Nanobody recognition of a nuclear transport factor 2 family protein

The site considered here, on a nuclear transport factor 2 family protein from Nocardia cyriacigeorgica, mixes hydrophobic side chains with charged groups and exposed loop backbone. A binder must cover the nonpolar surface while compensating polar groups for the water they lose.

Target sequence: MASRSSTASFSPDVADTVRLDYTSLNGGEPVTVTPAQIVAAWRETLGGFDATQHLLGNHLVTVDGDRAVCTASFQATHRKSDAVGACLWTLGGTYRFDLVRAGGAWQISGVVMTATWGDGNRALLP

Starting nanobody: QVKLEESGGGLVQAGGSLRLSCAASGRTDDINFMGWFRQTPGKERELVAAIFFRTGRTHYADSVKGRFTISRDNAKSTVYLQMNSLKPEDTAVYYCAAGKFAFAFSYWGPGTQVTVSS

Modelled complex:
Amino acid sequence: MASRSSTASFSPDVADTVRLDYTSLNGGEPVTVTPAQIVAAWRETLGGFDATQHLLGNHLVTVDGDRAVCTASFQATHRKSDAVGACLWTLGGTYRFDLVRAGGAWQISGVVMTATWGDGNRALLP
Amino acid sequence: QVKLEESGGGLVQAGGSLRLSCAASGRTDDINFMGWFRQTPGKERELVAAIFFRTGRTHYADSVKGRFTISRDNAKSTVYLQMNSLKPEDTAVYYCAAGKFAFAFSYWGPGTQVTVSS
């Protein structure tokens, strides 16, 4: 009896603290935050839009022992239908995710976002 | 351009209180949130508290919940951190930070030292 093989699902955990480097967008300094802090900031940043779509692709993973790096391209589109002017803002670039293996599980320990282009109504950012 | 200036740091006994202030000046209409980070030597900055301007919502690190309160004076573009029941582990340089997009803290103050003695 043959059954359909399971597709492995890869959803690394997030470490207790994560180094975030979003400095390409507005300067400043990298910060270290907890997952709860990331969720809170996401809620506030995205909650003012009536739609958001954040797409990632072109994932490339390099593993070296108990560490790994994943790079991906992203395109993040934000819609606010009651805006003055155009109703879309799109930001594009790349992510780098730093991962460590602890206790047999991979955990994201760092995120670098490198914003390389933007299109649309930048004033939509809350 | 936004300039941030902290005040109110100093030396205090364990169990005591301090109130930090952060005044924002310049293009303050470009700020959607402000927060307080702290840093001990050899460690990275840790987000302690944040306030989001559109909703008024606040967020706190678990280590300070119930002891610290962040608030904002809308008329003065000033944010406060009330720190009660201070512990020696709260000793750090405290930085005010601000930005328009979360996790893109574009503006930072020079920092103020808080020292809690046992």
């Amino acid at each position: 009896m043959a059954s359909r093989s399971s597709t492995a699902s890869f959803s690394p955990d997030v470490a207790d603290t994560v180094r975030l480097d979003y400095t390409s967008l507005n300067g400043g300094e990298p910060v270290t935050v907890t997952p709860a802090q990331i969720v809170a900031a996401w809620r506030e940043t995205l909650g003012g839009f009536d739609a958001t779509q954040h797409l990632l692709g072109n994932h490339l993973v390099t593993v070296d022992g108990d560490r790994a790096v994943c790079t991906a391209s992203f395109q993040a589109t934000h819609r606010k239908s009651d805006a003055v002017g155009a109703c879309l803002w799109t930001l594009g670039g790349t992510y780098r995710f730093d991962l460590v293996r602890a206790g047999g599980a991979w955990q994201i320990s760092g995120v670098v976002m490198t914003a390389t282009w933007g299109d649309g109504n930048r004033a939509l950012l809350p | 351009q936004v300039k941030l200036e902290e005040s109110g740091g100093g030396l205090v006994q364990a169990g005591g209180s301090l109130r930090l202030s952060c005044a924002a000046s310049g293009r303050t209409d470009d700020i959607n949130f402000m927060g307080w980070f702290r840093q001990t030597p050899g460690k990275e900055r840790e987000l302690v508290a944040a306030i989001f301007f559109r909703t008024g919502r606040t967020h706190y690190a678990d280590s300070v919940k119930g002891r610290f309160t962040i608030s904002r004076d809308n008329a003065k573009s000033t944010v406060y951190l009330q720190m009660n029941s201070l512990k020696p582990e709260d000793t750090a340089v405290y930085y005010c930070a601000a930005g328009k997009f979360a996790f893109a803290f574009s503006y930072w103050g020079p920092g103020t030292q808080v020292t809690v003695s046992s």

All structures and outcomes below are computational predictions, and none has been tested experimentally. Residues are numbered sequentially along each chain, without an antibody numbering scheme.

Of the binder's three complementarity-determining regions (CDRs), CDR1 initially meets the end of the target chain, CDR2 faces a helix, and CDR3 reaches both that helix and a neighbouring loop. Framework residues lie against a target strand. Every replacement is made in the binder, and each variant is built on and compared with the best design so far.

1. Arg57Asn changes a CDR2 residue that lies against target Glu44 and forms a salt bridge with it. Predicted affinity is essentially unchanged, and the starting design is retained. The asparagine still touches Glu44 and hydrogen-bonds to it, which suggests that a neutral polar contact can substitute for the charge pair.

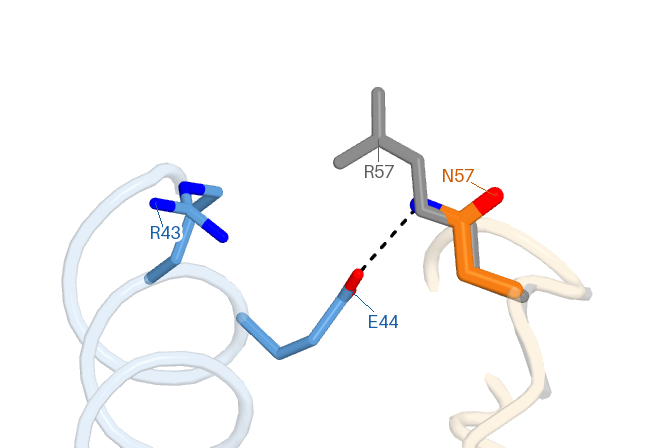
Arg57Asn is shown with the old side chain in gray, the new one in orange, and target Arg43 and Glu44 in blue. The close-ups each come from a single predicted structure, whose polar contacts are dashed; some don't hold up in repeat predictions, and the text doesn't count them.

2. Ser106Phe replaces a CDR3 serine that hydrogen-bonds to the backbone of target Asn26. Predicted binding is weaker, so serine stays. The ring rests on Asn26 but has no hydroxyl, and the lost bond probably outweighs gains elsewhere, including a salt bridge from binder Arg45 to target Glu29.

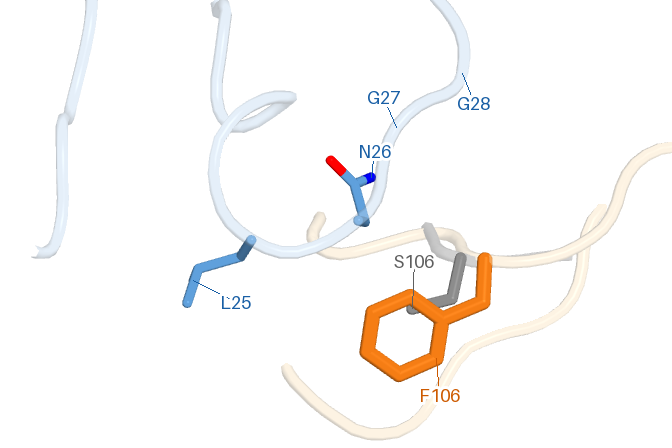
Ser106Phe is shown beside target Leu25, Asn26, Gly27 and Gly28.

3. Phe101Trp enlarges a CDR3 ring that contacts target Leu25. The variant has about the same predicted affinity and is not adopted. Tryptophan keeps that contact and also reaches target Thr45, His78, Leu125 and Pro126, so touching more surface here apparently brings no benefit in itself.

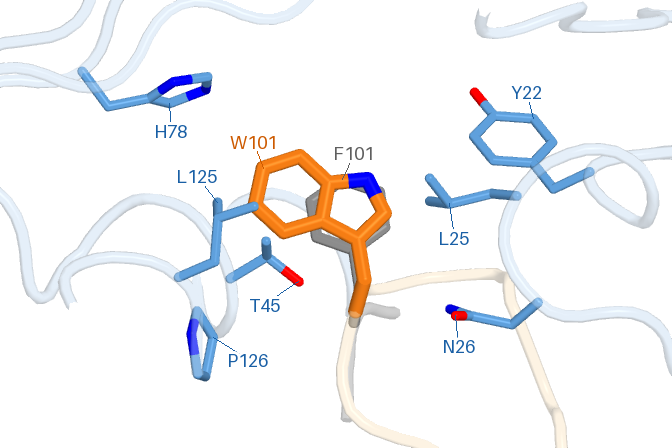
Phe101Trp is shown with target Leu25, Thr45, His78, Leu125 and Pro126.

4. Lys100Asp reverses the charge of a CDR3 residue lying against target Leu125. Predicted binding is much weaker, and lysine is kept. The binder can no longer be placed reliably, so any explanation is tentative: aspartate lacks lysine's long aliphatic stem and may be repelled by the nearby carboxyl end of the target chain.

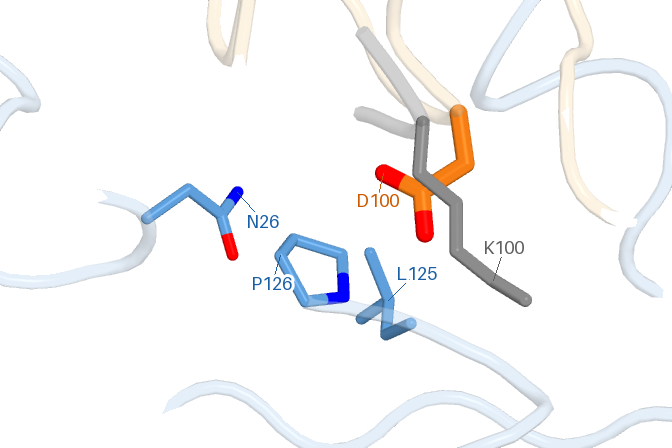
Lys100Asp is shown with target Asn26, Leu125 and Pro126.

5. Arg54Asn shortens and neutralizes a CDR2 residue that only grazes target Pro126. Predicted affinity is lower, and the replacement is discarded. No dependable binding geometry emerges, and the arginine's marginal contact does not explain the loss.

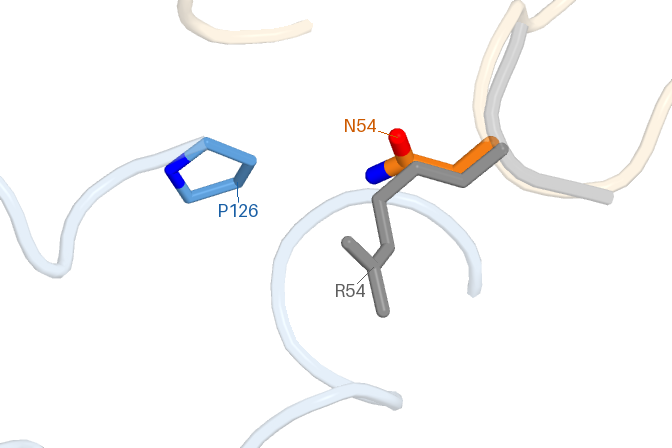
Arg54Asn is shown with target Pro126.

6. Ala104Asn puts an amide in CDR3 where alanine makes only glancing contact with target Tyr22 and Asn26. Predicted binding is stronger, and this becomes the best design so far. Asparagine sits against Tyr22 and hydrogen-bonds to the backbone of target Asn26 and Gly27. The gain likely comes from pairing with loop backbone groups that a methyl side chain cannot satisfy.

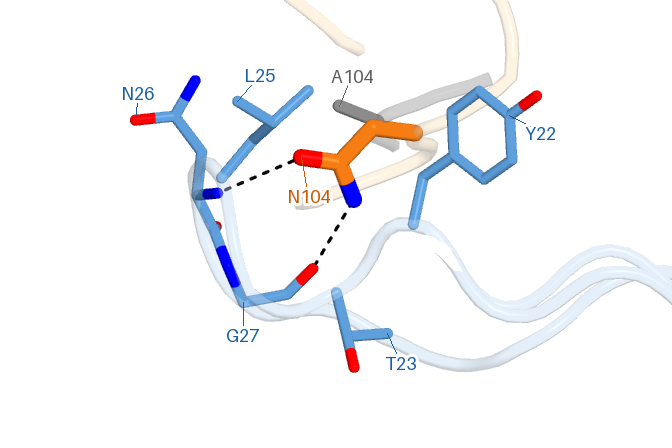
Ala104Asn is shown beside target Tyr22, Asn26 and Gly27.

7. Arg57Pro, Phe101Leu and Asn104Asp are introduced together. Beforehand, the arginine pairs with target Glu44 near the like-charged Arg43, the phenylalanine touches target Leu125, and the asparagine bonds to the target loop. Predicted affinity is far lower, and none is kept. The modelled complex is too uncertain to assign contacts. Proline may distort CDR2, and aspartate cannot donate side-chain hydrogen bonds, but the individual effects cannot be separated.

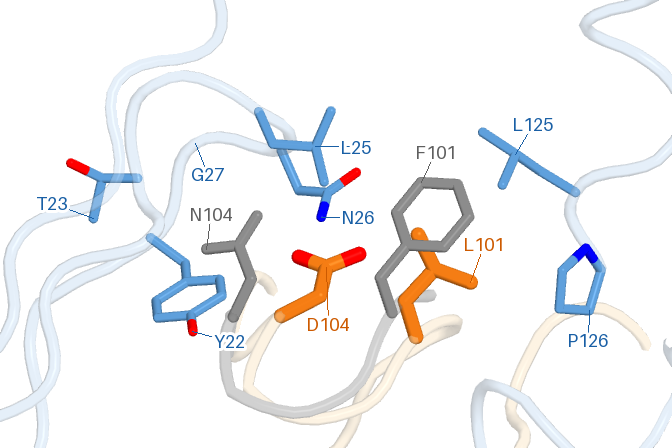
Phe101Leu and Asn104Asp are shown with target Tyr22, Asn26, Gly27 and Leu125.

8. Phe103Ile exchanges a CDR3 ring for a smaller, branched side chain in a hydrophobic patch formed by target Leu20, Tyr22, Ile38, Ala41 and Trp42. Predicted binding is much stronger, and the replacement is carried forward alongside Ala104Asn. Isoleucine contacts just Tyr22 and Trp42, while binder Phe101 now reaches target Pro126 and binder Asn104 reaches target Leu25. A compact hydrophobic group may let the surrounding loop settle more closely.

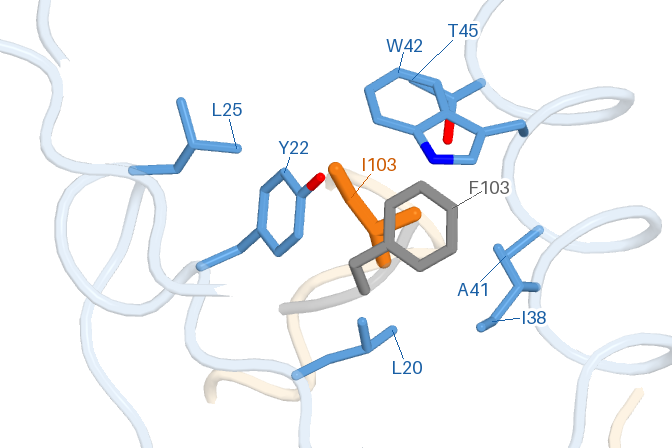
Phe103Ile is shown among target Leu20, Tyr22, Ile38, Ala41 and Trp42.

9. Phe105Tyr adds a hydroxyl to the CDR3 ring resting on target Val31. There is no appreciable change in predicted affinity, and the best design so far stands. Tyrosine keeps the same contact and its hydroxyl finds no evident partner, so the two rings probably do equivalent work.

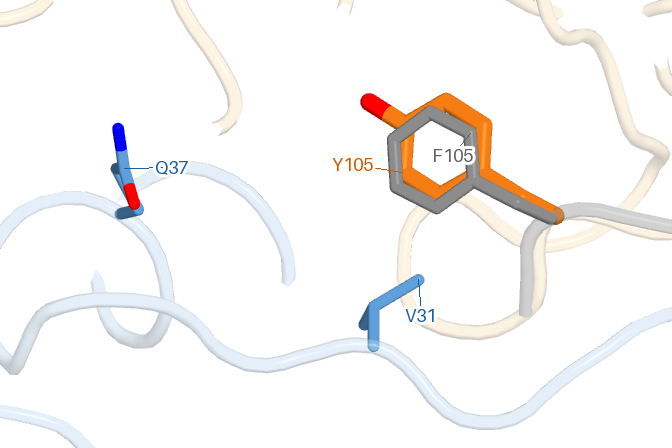
Phe105Tyr is shown with target Val31 and Gln37.

10. Asn32Trp alters the CDR1 residue that touches target Pro126 and hydrogen-bonds to its backbone. The result is much weaker predicted binding, and asparagine remains. Tryptophan still touches the proline but loses the bond, a cost apparently not repaid by new contacts between binder Phe101 and target Tyr22, Trp42 and Thr45.

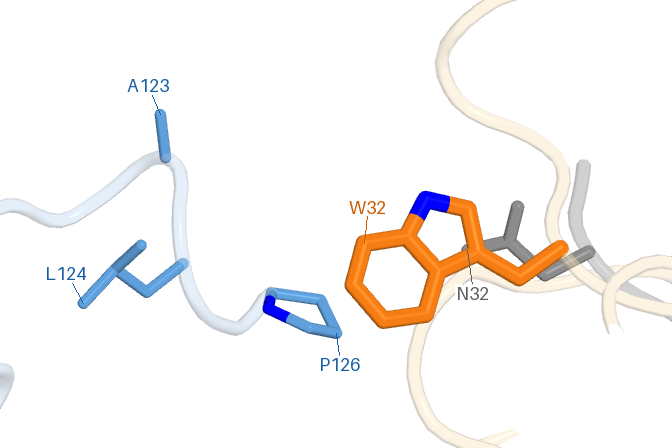
Asn32Trp is shown beside target Ala123, Leu124 and Pro126.

11. Asn32Ile replaces the same hydrogen-bonding partner of target Pro126 with a nonpolar residue nearer its own size. Predicted affinity is again far lower, and the variant is set aside. Isoleucine touches the proline without bonding to it, and binder Arg45 loses its salt bridge to target Glu29. Since two very different sizes fare poorly, the missing hydrogen bond is a likelier cause than bulk alone.

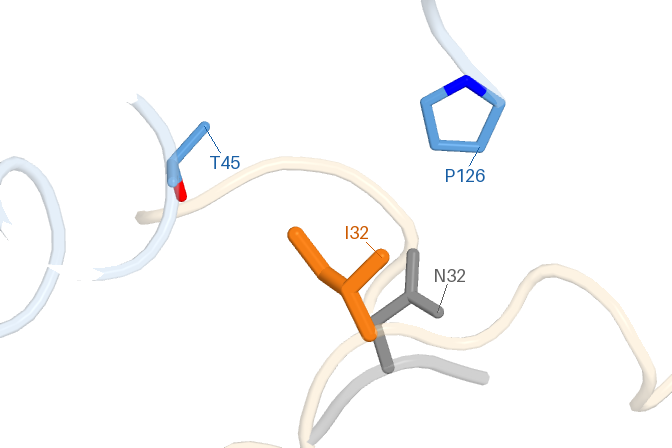
Asn32Ile is shown with target Thr45 and Pro126.

12. Arg54Gly, Phe101Tyr and Ile103Thr are combined. By this stage the arginine pairs with target Glu44 and touches Gly47, the phenylalanine contacts target Leu25, Leu125 and Pro126, and the isoleucine meets target Tyr22 and Trp42. Predicted binding is far weaker, so all three are dropped. Glycine makes no persistent contact, tyrosine touches target Leu25, Asn26 and Leu125, and threonine leaves the aromatic pair for target Leu20. Losing either the salt bridge or the hydrophobic fit could be responsible.

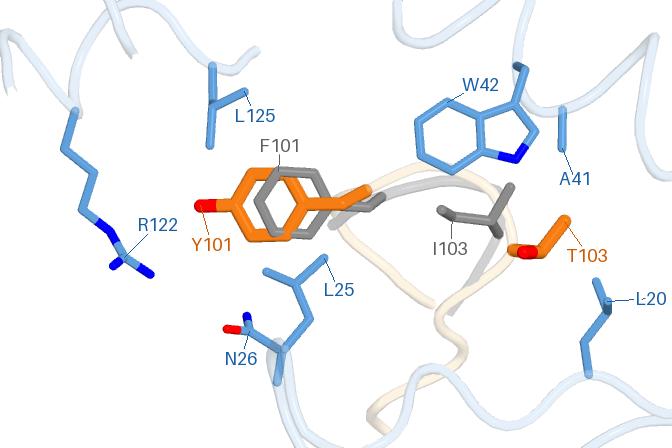
Ile103Thr and Phe101Tyr are shown with target Leu20, Leu25, Asn26, Trp42 and Leu125.

13. Arg57Met removes a positive charge that pairs with target Glu44 but also lies near target Arg43. The variant has much lower predicted affinity and is not retained. Methionine settles on target Ala40, and binder Arg54 also loses its salt bridge to target Glu44, although new backbone hydrogen bonds form nearby. Given that asparagine is tolerated in the starting design, position 57 seems to need a polar partner for the glutamate more than a charge as such.

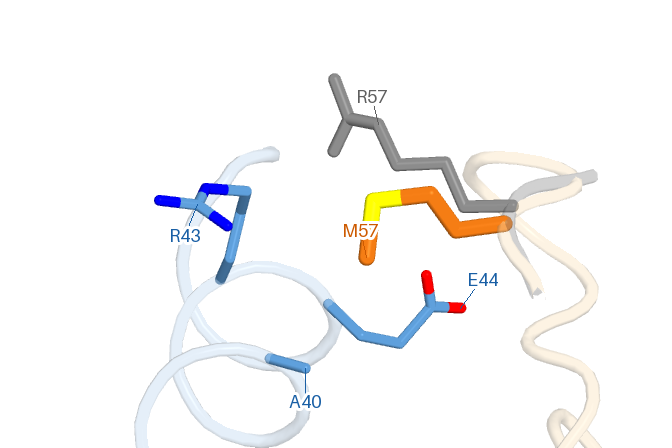
Arg57Met is shown beside target Ala40, Arg43 and Glu44.

14. Phe52Tyr, Phe101Val and Phe105Tyr change three rings: the first lies on target Glu44, the second on target Leu25, Leu125 and Pro126, and the third on target Val31. Predicted affinity is higher, and all three enter the best design so far. Both tyrosines preserve the earlier contacts, while valine touches target Leu25 and Thr45. Phe105Tyr alone makes little difference, which hints at a contribution from the other two, but neither can be credited individually.

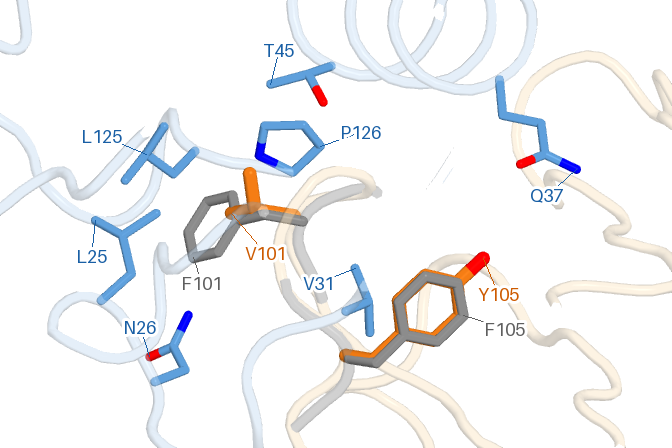
Phe101Val and Phe105Tyr are shown with target Leu25, Val31, Thr45, Leu125 and Pro126.

15. Ala102Leu enlarges a CDR3 residue that touches target Ala41 and hydrogen-bonds through its own backbone to target Thr45. Predicted binding becomes much weaker, so alanine is kept. Leucine preserves the bond and contacts target Tyr22, Trp42 and Thr45, but binder Ile103 loses target Tyr22 and binder Val101 loses target Thr45. The larger side chain appears to crowd out its neighbours.

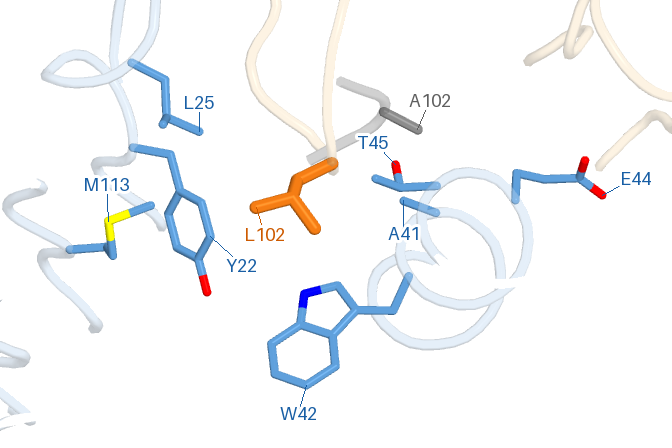
Ala102Leu is shown among target Tyr22, Ala41, Trp42 and Thr45.

16. Tyr52Trp, Arg57Leu and Asn104Ala alter two partners of target Glu44, together with the amide bonded to the backbone of target Asn26 and Gly27. Predicted affinity is far lower, and the combination is rejected. No trustworthy arrangement of the complex is obtained. Removing polar groups at binder positions 57 and 104 is a plausible cause in view of earlier variants, while the tryptophan's effect remains unknown.

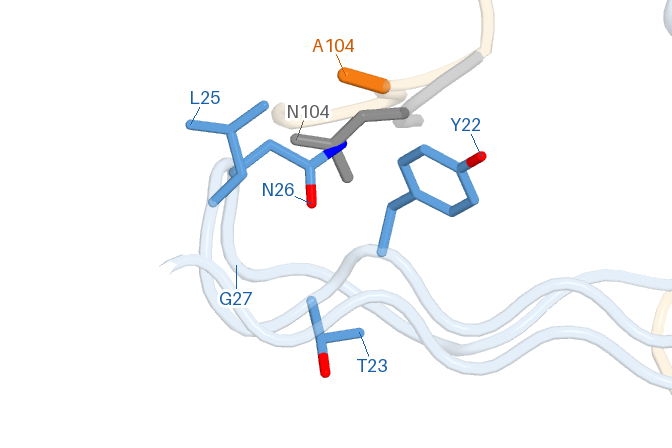
Asn104Ala is shown with target Tyr22, Leu25, Asn26 and Gly27.

17. Tyr52Arg places a positive charge where a CDR2 ring lies against target Glu44. Predicted binding is much weaker, and tyrosine stays. The new arginine forms a salt bridge with that glutamate, but binder Arg54 loses both its salt bridge and its hydrogen bond to the same residue, and binder Arg45 parts from target Glu29. The added charge probably competes for a partner that is already engaged.

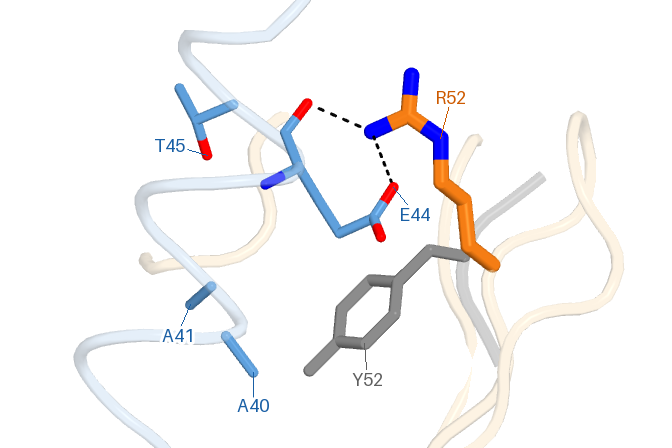
Tyr52Arg is shown beside target Ala40, Ala41, Glu44 and Thr45.

The best design overall is variant 14, which carries Phe52Tyr, Phe101Val, Phe103Ile, Ala104Asn and Phe105Tyr. Its predicted affinity is far higher than that of the starting nanobody, and its interface is modelled with confidence.

Final sequence: QVKLEESGGGLVQAGGSLRLSCAASGRTDDINFMGWFRQTPGKERELVAAIYFRTGRTHYADSVKGRFTISRDNAKSTVYLQMNSLKPEDTAVYYCAAGKVAINYSYWGPGTQVTVSS

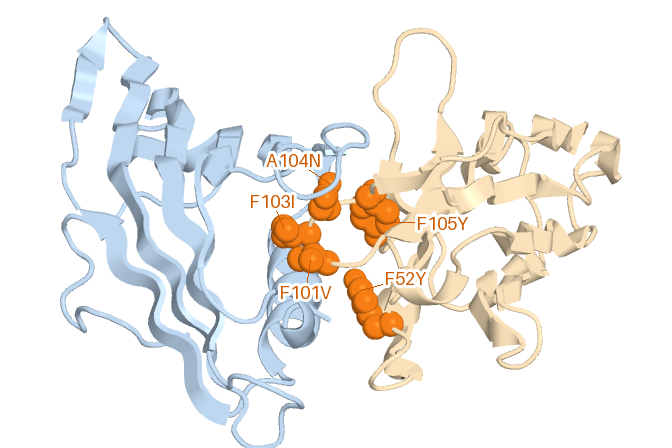
The whole final complex is shown with the target in pale blue, the binder in pale orange, and the side chains that differ from the start as orange spheres.

For this target, the predictions favor a compact, nonpolar centre in CDR3: alanine at binder position 102, and isoleucine at 103 against target Tyr22 and Trp42. Position 101 is more permissive of size, and position 105 accepts phenylalanine or tyrosine over target Val31, which binder Phe37 and Trp108 also cover. Around this centre, small polar side chains are favored for bonding to target backbone, with binder Asn104 and Ser106 engaging the loop at target Asn26 and binder Asn32 holding target Pro126.

In CDR2, the favored arrangement surrounds target Glu44 with an aromatic ring at binder position 52, arginine at 54 and a polar partner at 57. The predictions argue against a further arginine at 52, aspartate at 100, added bulk at 102, and hydrophobic replacements for the hydrogen-bonding side chains, even when such changes create new contacts.